# Side-chain swaps in a nanobody against a Lacertinae intestinal acid-binding protein

The target was an intestinal acid-binding protein from Lacertinae: MAFDGTWKVEKSENYEKFMEAMGINLVKRKLGAHDNLKIIIQQDGNKFTIKESSNFRTIEIVFNLKENFDYSLADGTELHGNWDLKGSQLVGTFNRKDNGKELKALREIEGDEMIQTYVYEGVTAKRIFKRG

The starting nanobody, numbered sequentially and not by an antibody scheme, was: QVQLQESGGGLVQAGGSLRLSCAASGSNISGYPMGWYRQAPGKEREFVAAISRNGFAVYADSVKGRFTISRDNAKNTVYLQMNSLKPEDTAVYYCAVDLELSSNELYWGQGTQVTVSS

The predicted pose of the binder on its target:
């Protein structure tokens, strides 16, 4: 499946401003901006298994497309929402449990890169992953 | 109530070294991220270094290779070893701690002056 494999973050764009918009404190933002995030994606039909490893934690996430689930970000922000596969793109629609505001996410493959885009309150960030 | 006390600042010649300490009282800081920031007169407070609960450290480009952040959880203390000091490192240095992982409130120390003479 197109997203299957091991992905390591190579660079981030506007990520510190995005974290600031999310209300993440100065210390966490600096640590997060330089985090060595690795994700391992396995897709089996509509079921995704994602293992996330970072300097903060290692977790496993299992979800089905279009089915809502709960997810906690590394800073402790709790989200509720889903991923959907629209064409070749994963589109994530989530709401924060603490204030109800929407967090949009997009994952797409471009060659050997996976481009992850986040949008929150008008602030857009990208994280660029390489296969590894 | 947590209280952070910086120490180890002072006057030093360019090329010299200082070690700053940030001792915490009133709360245990061992499970939480810590950071060092500095502010020169007429300038905004700027990032220097941060360290995770597990010892993962990041640095501002201007201090990378010269400064080292470390923590001693048994002493409830964070350190900033500053080597090869330059006049542009002159500032008040502040430590900060995030005491609740689900909260984004920071607690700041009062600061310690570092002055680097040419």
């Amino acid at each position: 499946m197109a997203f299957d494999g091991t992905w390591k973050v190579e660079k981030s764009e506007n990520y510190e401003k995005f974290m600031e918009a999310m209300g993440i404190n100065l210390v966490k933002r600096k640590l997060g901006a330089h985090d060595n995030l690795k994700i391992i994606i396995q897709q089996d039909g509509n079921k995704f298994t994602i293992k996330e490893s970072s300097n903060f934690r290692t977790i496993e996430i299992v979800f089905n497309l279009k089915e809502n689930f709960d997810y906690s970000l590394a800073d402790g922000t709790e989200l509720h929402g889903n991923w959907d596969l629209k064409g070749s793109q994963l589109v994530g629609t989530f709401n924060r449990k603490d204030n109800g505001k929407e967090l949009k996410a997009l994952r797409e493959i471009e060659g050997d890169e996976m481009i992850q885009t986040y949008v929150y309150e008008g602030v857009t960030a990208k994280r660029i992953f390489k296969r590894g | 109530q947590v209280q952070l006390q910086e120490s180890g600042g002072g006057l030093v010649q360019a090329g010299g070294s200082l070690r700053l300490s940030c001792a915490a009282s009133g709360s245990n800081i061992s499970g939480y991220p810590m950071g060092w920031y500095r502010q020169a007169p007429g300038k905004e407070r700027e990032f220097v270094a941060a360290i995770s609960r597990n010892g993962f450290a990041v640095y501002a480009d201007s201090v990378k290779g010269r400064f080292t952040i470390s923590r001693d959880n048994a002493k409830n203390t964070v350190y900033l070893q500053m080597n090869s000091l330059k006049p542009e490192d002159t500032a008040v240095y502040y430590c900060a701690v995030d005491l609740e992982l689900s909260s984004n409130e920071l607690y700041w120390g009062q600061g310690t002056q570092v002055t680097v003479s040419s």

All structures and outcomes here were inferred from computed predictions, and none was measured.

## The CDR loops and the target helix

Once Pro33Phe/Ile51Gln/Leu106Met was introduced, the predicted interaction with the target weakened greatly. In the starting design, Pro33 in CDR1 rested on target Leu31, Ile51 in CDR2 only grazed that residue, and Leu106 in CDR3 lay against target Asn25, Leu26 and Val27, where a loop runs into a helix. The mutant could not be placed reliably on the target, so there were no new contacts to inspect. A phenyl ring at position 33 may have crowded the helix, but the three swaps could not be judged separately.

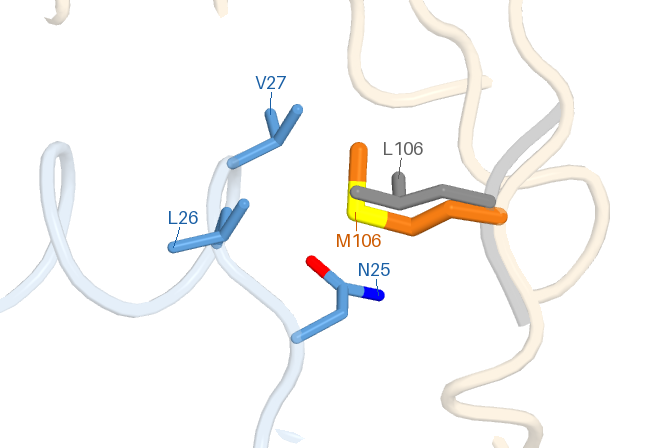
The Leu106Met swap, with the old side chain in gray, the new one in orange, and target Asn25, Leu26 and Val27 in blue. In every panel, a dashed line is a polar contact in that particular model; the text counts only contacts that most of the models share.

With Ser52Arg/Asn104Tyr/Leu106Tyr in place, the binder was predicted to fall far short of the running best, still the starting design. Ser52 in CDR2 had touched target Leu31. Asn104 in CDR3 had packed against target Gly23 and Ile24, with hydrogen bonds to Lys28 and to the backbone of Gly23 and Asn25. Every replacement was larger than the original, so crowding was a plausible cause, though no dependable complex emerged to confirm it.

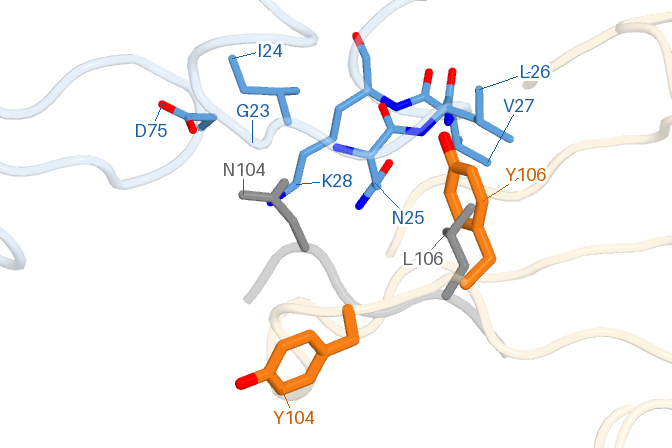
Asn104Tyr and Leu106Tyr, with the mutant laid onto the earlier design's pose, beside target Gly23 through Lys28 and Asp75.

Met34Leu/Phe56Tyr/Asn104Tyr left the modelled hold on the target much looser than that of the running best. Binder Met34 in CDR1 had only brushed target Val27, whereas binder Phe56 in CDR2 had covered target Leu31, His34, Asp35 and Asn55. Again the binding geometry was uncertain. Asn104Tyr was shared with the previous mutant, which cast suspicion on trading a compact, hydrogen-bonding amide for a long aromatic group, but that swap was never tested alone.

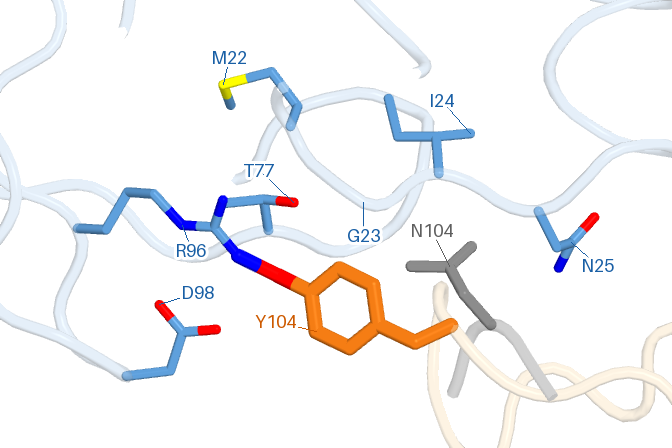
Asn104Tyr with target Met22, Gly23, Ile24, Asn25, Thr77, Arg96 and Asp98.

## CDR3 near target Lys28

Once Leu101Ile was introduced, the predicted interaction persisted essentially unaltered. Binder Leu101 had hydrogen-bonded to target Lys28 through its backbone, and isoleucine did the same, as a main-chain contact need not depend on how the side chain branches. Binder Phe56 also picked up a contact with the target's own Phe56, to no evident benefit. The swap was not kept.

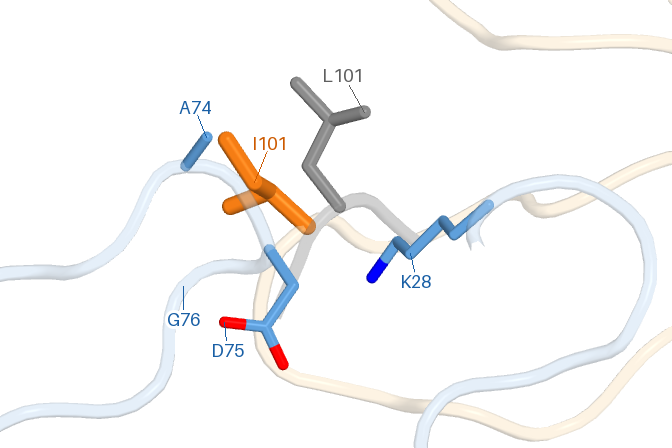
Leu101Ile with target Lys28, Ala74, Asp75 and Gly76.

With Glu100Asn in place, the binder appeared in the prediction to match the running best. Glutamate near a lysine might suggest a salt bridge, but in this pose Glu100 made only glancing contact with target Lys28, as did the asparagine. The charge seemed to contribute little in this arrangement of CDR3, and Glu100 stayed.

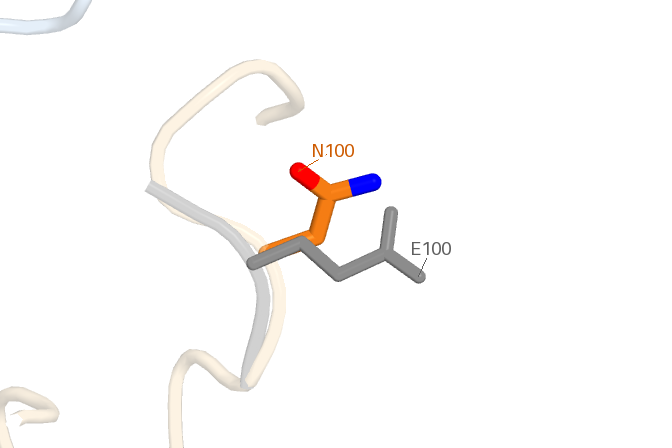
Glu100Asn, with no target residue close enough to be drawn.

## CDR1 near target Leu31

Pro33Ala left the computed hold on the target about as it was. The proline ring had packed against target Leu31, while the smaller alanine scarcely reached Val27 and Leu31. Elsewhere, binder Ser52 and Phe56 gained contact with target Phe56, and binder Asn54 bonded to the backbone of target Asn55. Against that, binder Leu101 lost its bond to target Lys28, and framework Trp108 came away from target Leu26. These shifts may have cancelled out, and the swap was not adopted.

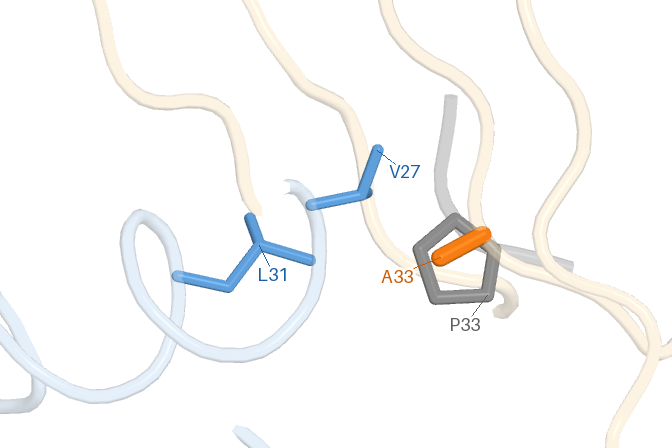
Pro33Ala with target Val27 and Leu31.

Once Pro33Ser was introduced, predicted binding again stayed about level with the running best. Serine, like alanine, only skimmed target Val27 and Leu31. Since both a small polar and a small nonpolar residue were tolerated, the proline's packing looked dispensable in this background. Neither offered an advantage, so the starting design remained the running best.

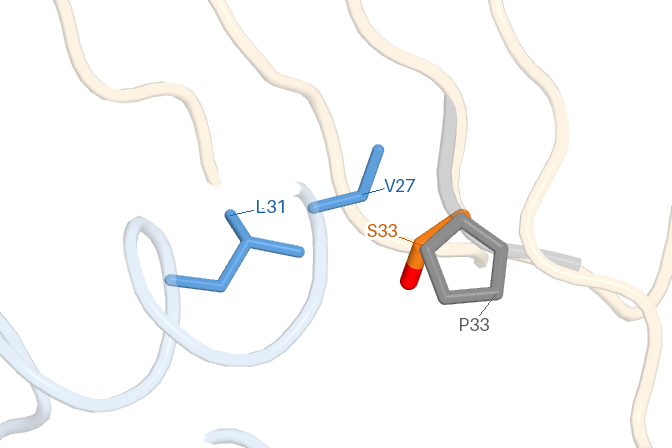
Pro33Ser with target Val27 and Leu31.

## Side chains along the target helix

With Leu106Asn in place, the binder was predicted to underperform the running best. Leucine had spread across target Asn25, Leu26 and Val27, and the mutant gave no trustworthy pose for comparison. Asparagine is similar in size but polar, so it probably gave up hydrophobic packing without making a polar contact good enough to compensate.

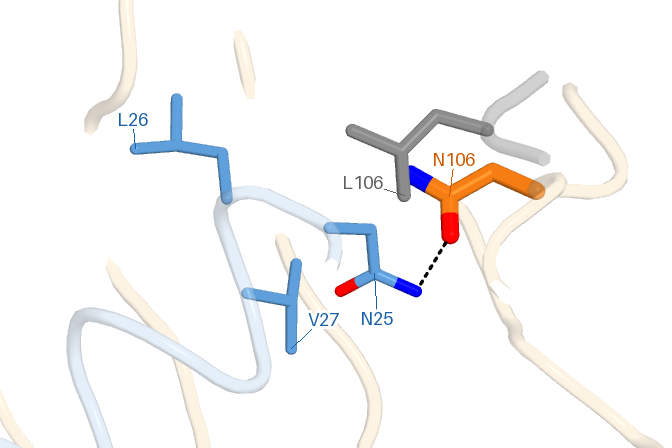
Leu106Asn with target Asn25, Leu26 and Val27.

Leu106Met, this time on its own, left the predicted hold looser than that of the running best. Methionine still reached target Asn25 and Val27 but no longer touched Leu26. Hydrophobic character alone was apparently insufficient, and the flexible, unbranched chain may have suffered for missing that leucine. The loss was milder than in the first triple mutant, suggesting that the other swaps there had added to the damage.

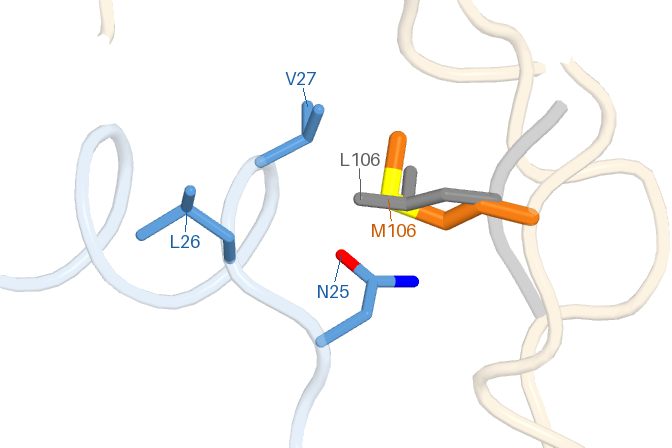
Leu106Met with target Asn25, Leu26 and Val27.

Once Ala50Met was introduced, the modelled interaction weakened sharply. Ala50, at the start of CDR2, had sat directly against target Leu31, and with methionine there the binder found no convincing placement. An alanine at an interface does not always mark a cavity waiting to be filled. Here the methyl group probably used the available room already, and Ala50 was retained.

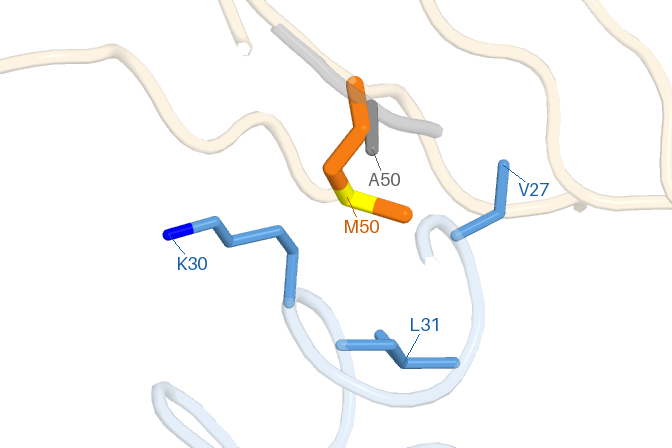
Ala50Met with target Val27, Lys30 and Leu31.

## The loops flanking the helix

With Ser102Pro in place, the binder was predicted to outbind the running best. Ser102 in CDR3 had lightly touched target Asp75, and proline made no lasting target contact, so the effect was presumably indirect. Binder Glu100 formed a salt bridge with target Lys28, binder Asn104 gained a hydrogen bond to target Asn25, and binder Asn54 bonded to the backbone of target Asn55.

In exchange, the binder lost the packing of Pro33 on target Leu31 and of Asn104 on target Gly23, along with the Leu101 backbone bond to target Lys28. Proline restricts backbone rotation and may have favored a loop shape that presented its polar neighbors better. This mutant became the running best.

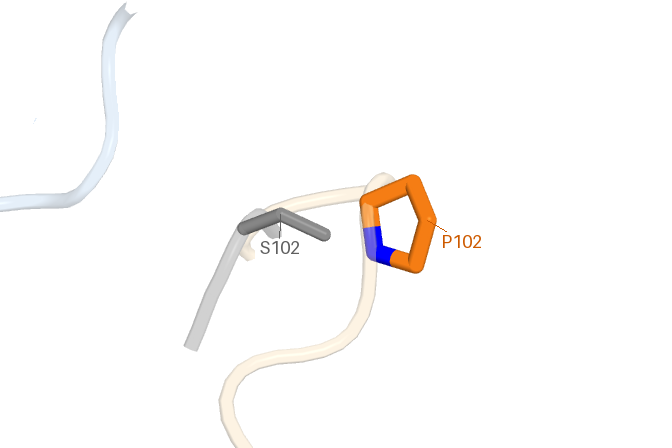
Ser102Pro, with the old binder laid onto the new pose and no target residue close enough to be drawn.

Phe56Met left the binder's computed grip weaker than that of the new running best. At this stage binder Phe56 lay against target His34 and Asn55, and methionine kept only the Asn55 contact. A broad, rigid ring probably covered this loop surface better than a narrow, flexible chain could. The phenylalanine stayed.

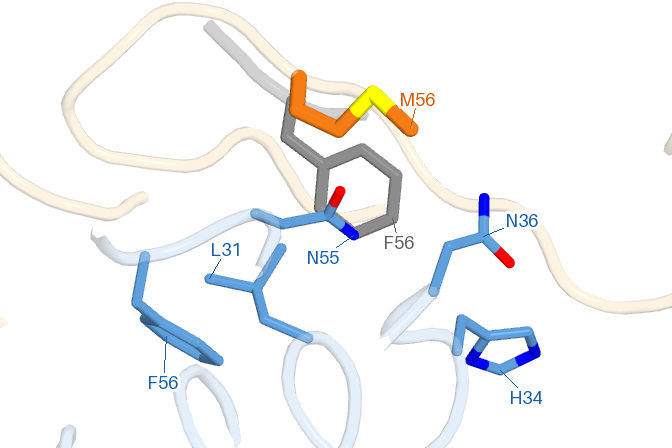
Binder Phe56Met with target Leu31, His34, Asn36, Asn55 and Phe56.

## The two ends of the target helix

Once Asn28Ser/Tyr32Asn/Asp98Ser was introduced, the predicted interaction strengthened. Binder positions 28 and 32, both in CDR1, had no persistent target contact before or after. In CDR3, Asp98 had hydrogen-bonded to target Asn25 and formed a salt bridge with Lys28, while serine kept the hydrogen bond and simply packed against the lysine. Binder Pro33 and Phe56 regained target Leu31, and binder Leu101 met target Gly76, although the Glu100 salt bridge also disappeared.

The design therefore improved while giving up charge pairing with target Lys28. A smaller residue at 98 may have let the helix settle more snugly, but indirect effects from CDR1 could not be excluded. All three swaps were carried forward.

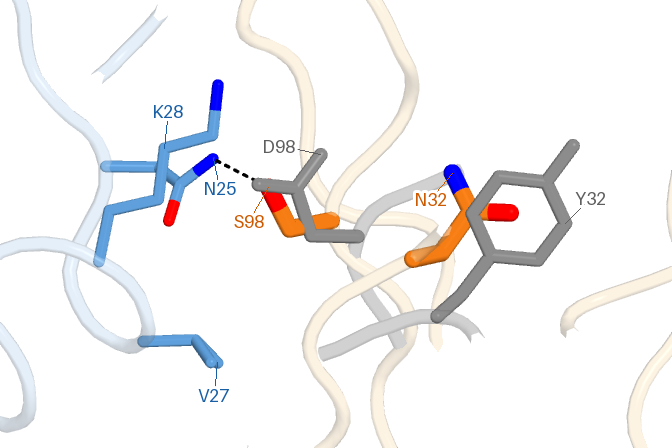
Asp98Ser and Tyr32Asn with target Asn25, Val27 and Lys28.

With Leu106Asp in place, the binder was expected to bind more tightly than the running best. Leucine's broad packing gave way to a focused interaction in which aspartate touched target Leu26 and hydrogen-bonded to its backbone. Binder Ser98 added packing on target Asn25 and a bond to the Val27 backbone, and binder Pro33 reached Val27 too. Framework Tyr37 lost its bond to the target Leu26 backbone, while binder Ser52 and Phe56 parted from target Phe56 and His34, respectively.

Backbone NH groups in the first turn of a helix lack partners within it, and a negatively charged carboxylate suits them well. That could explain why aspartate helped where neutral asparagine and nonpolar methionine had hurt, although those were tested in the starting background. Asp106 joined the running best.

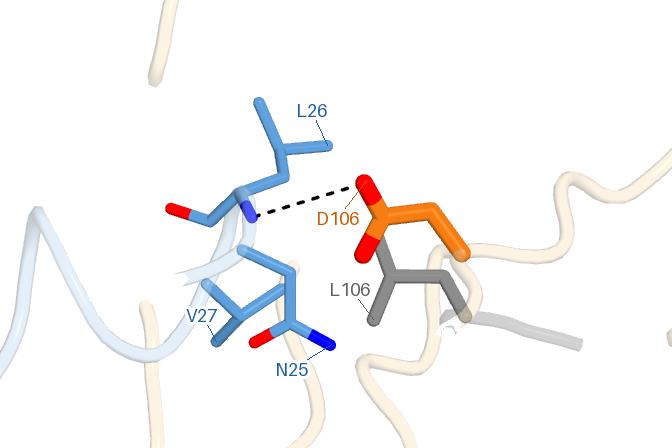
Leu106Asp with target Asn25, Leu26 and Val27.

Ser52His left the modelled hold tighter than that of the running best. Serine had touched only target Leu31, whereas histidine kept that contact and extended to target Phe56. Binder Asp106 also gained packing against target Asn25. The imidazole ring likely offered enough flat surface to span the aliphatic and aromatic side chains of this patch, and the swap was kept.

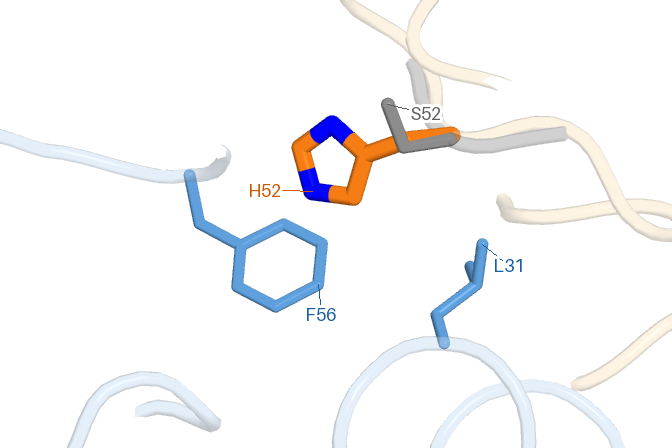
Ser52His with target Leu31 and Phe56.

Once Asp106Phe was introduced, the predicted interaction weakened greatly. Phenylalanine lay against target Asn25, Leu26 and Val27, much as leucine once had, but its ring could not make aspartate's bond to the Leu26 backbone. Binder Tyr37 bonded to that backbone again while losing its packing there, binder Ser98 traded packing on target Asn25 for a hydrogen bond, and binder Pro33 left target Val27. The result supported the idea that this helix end favored a compact, charged acceptor over wider hydrophobic coverage. Asp106 remained.

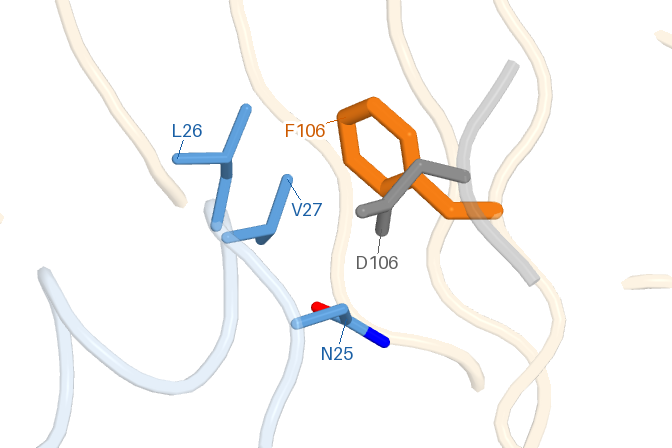
Asp106Phe with target Asn25, Leu26 and Val27.

With Leu99Gln in place, the binder was predicted to trail the running best by a wide margin. The backbone of Leu99 in CDR3 had hydrogen-bonded to target Asn25 and Lys28, and glutamine kept only the Lys28 bond. Binder Ser98 shifted from packing on target Asn25 to bonding with it and touching Lys28. Binder Pro33 lost target Val27, and binder Phe56 lost target Leu31. The leucine side chain may have helped position the loop, though the contacts alone did not explain so large a drop. The swap was discarded.

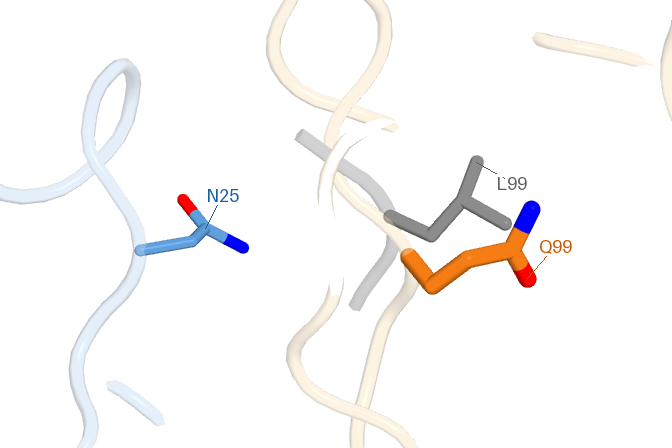
Leu99Gln with target Asn25.

## The whole interface

The overall best design carried Asn28Ser/Tyr32Asn/Ser52His/Asp98Ser/Ser102Pro/Leu106Asp. It had a confidently modelled interface and was predicted to bind far better than the starting nanobody.

Its sequence was: QVQLQESGGGLVQAGGSLRLSCAASGSSISGNPMGWYRQAPGKEREFVAAIHRNGFAVYADSVKGRFTISRDNAKNTVYLQMNSLKPEDTAVYYCAVSLELPSNEDYWGQGTQVTVSS

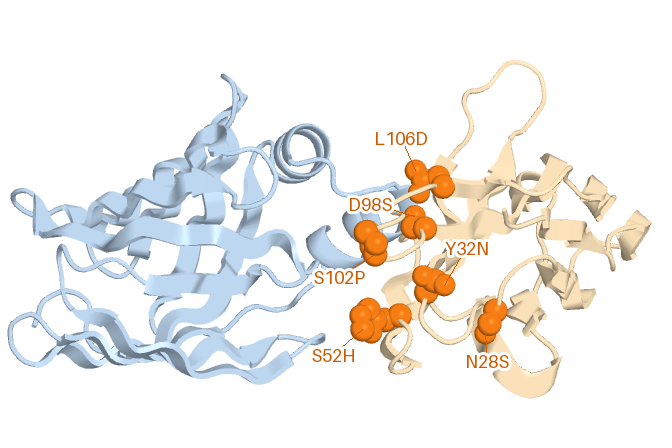
The whole final complex, with the target in pale blue, the binder in pale orange, and the side chains that differ from the start as orange spheres.

Around target Gly23 to Lys28, the predictions favored compact polar side chains able to reach the backbone. Binder Asp106 had the clearest support, accompanied by Ser98 and Asn104, neither of which was tested in isolation. Leu99 and Pro102 were also preferred, probably for their influence on CDR3 shape. Binder Glu100 paired with target Lys28 again in the final complex, but salt bridges to that lysine were an unreliable guide to improvement.

Around target Leu31, Asn55 and Phe56, the predictions favored rings at binder positions 52 and 56, namely histidine and phenylalanine, with a small alanine at 50. Position 33 accepted proline, alanine or serine in the starting background. Framework Tyr37 and Trp108 against target Leu26, Phe47 against target Lys30, and CDR2 Val58 against target Leu31 and His34 added further packing but were never varied.

The swaps to avoid, by these predictions, were methionine at binder position 50 or 56, glutamine at 99, and asparagine, methionine or phenylalanine at 106. Large aromatic residues at 33 and 104 were also suspect, though they appeared only alongside other swaps.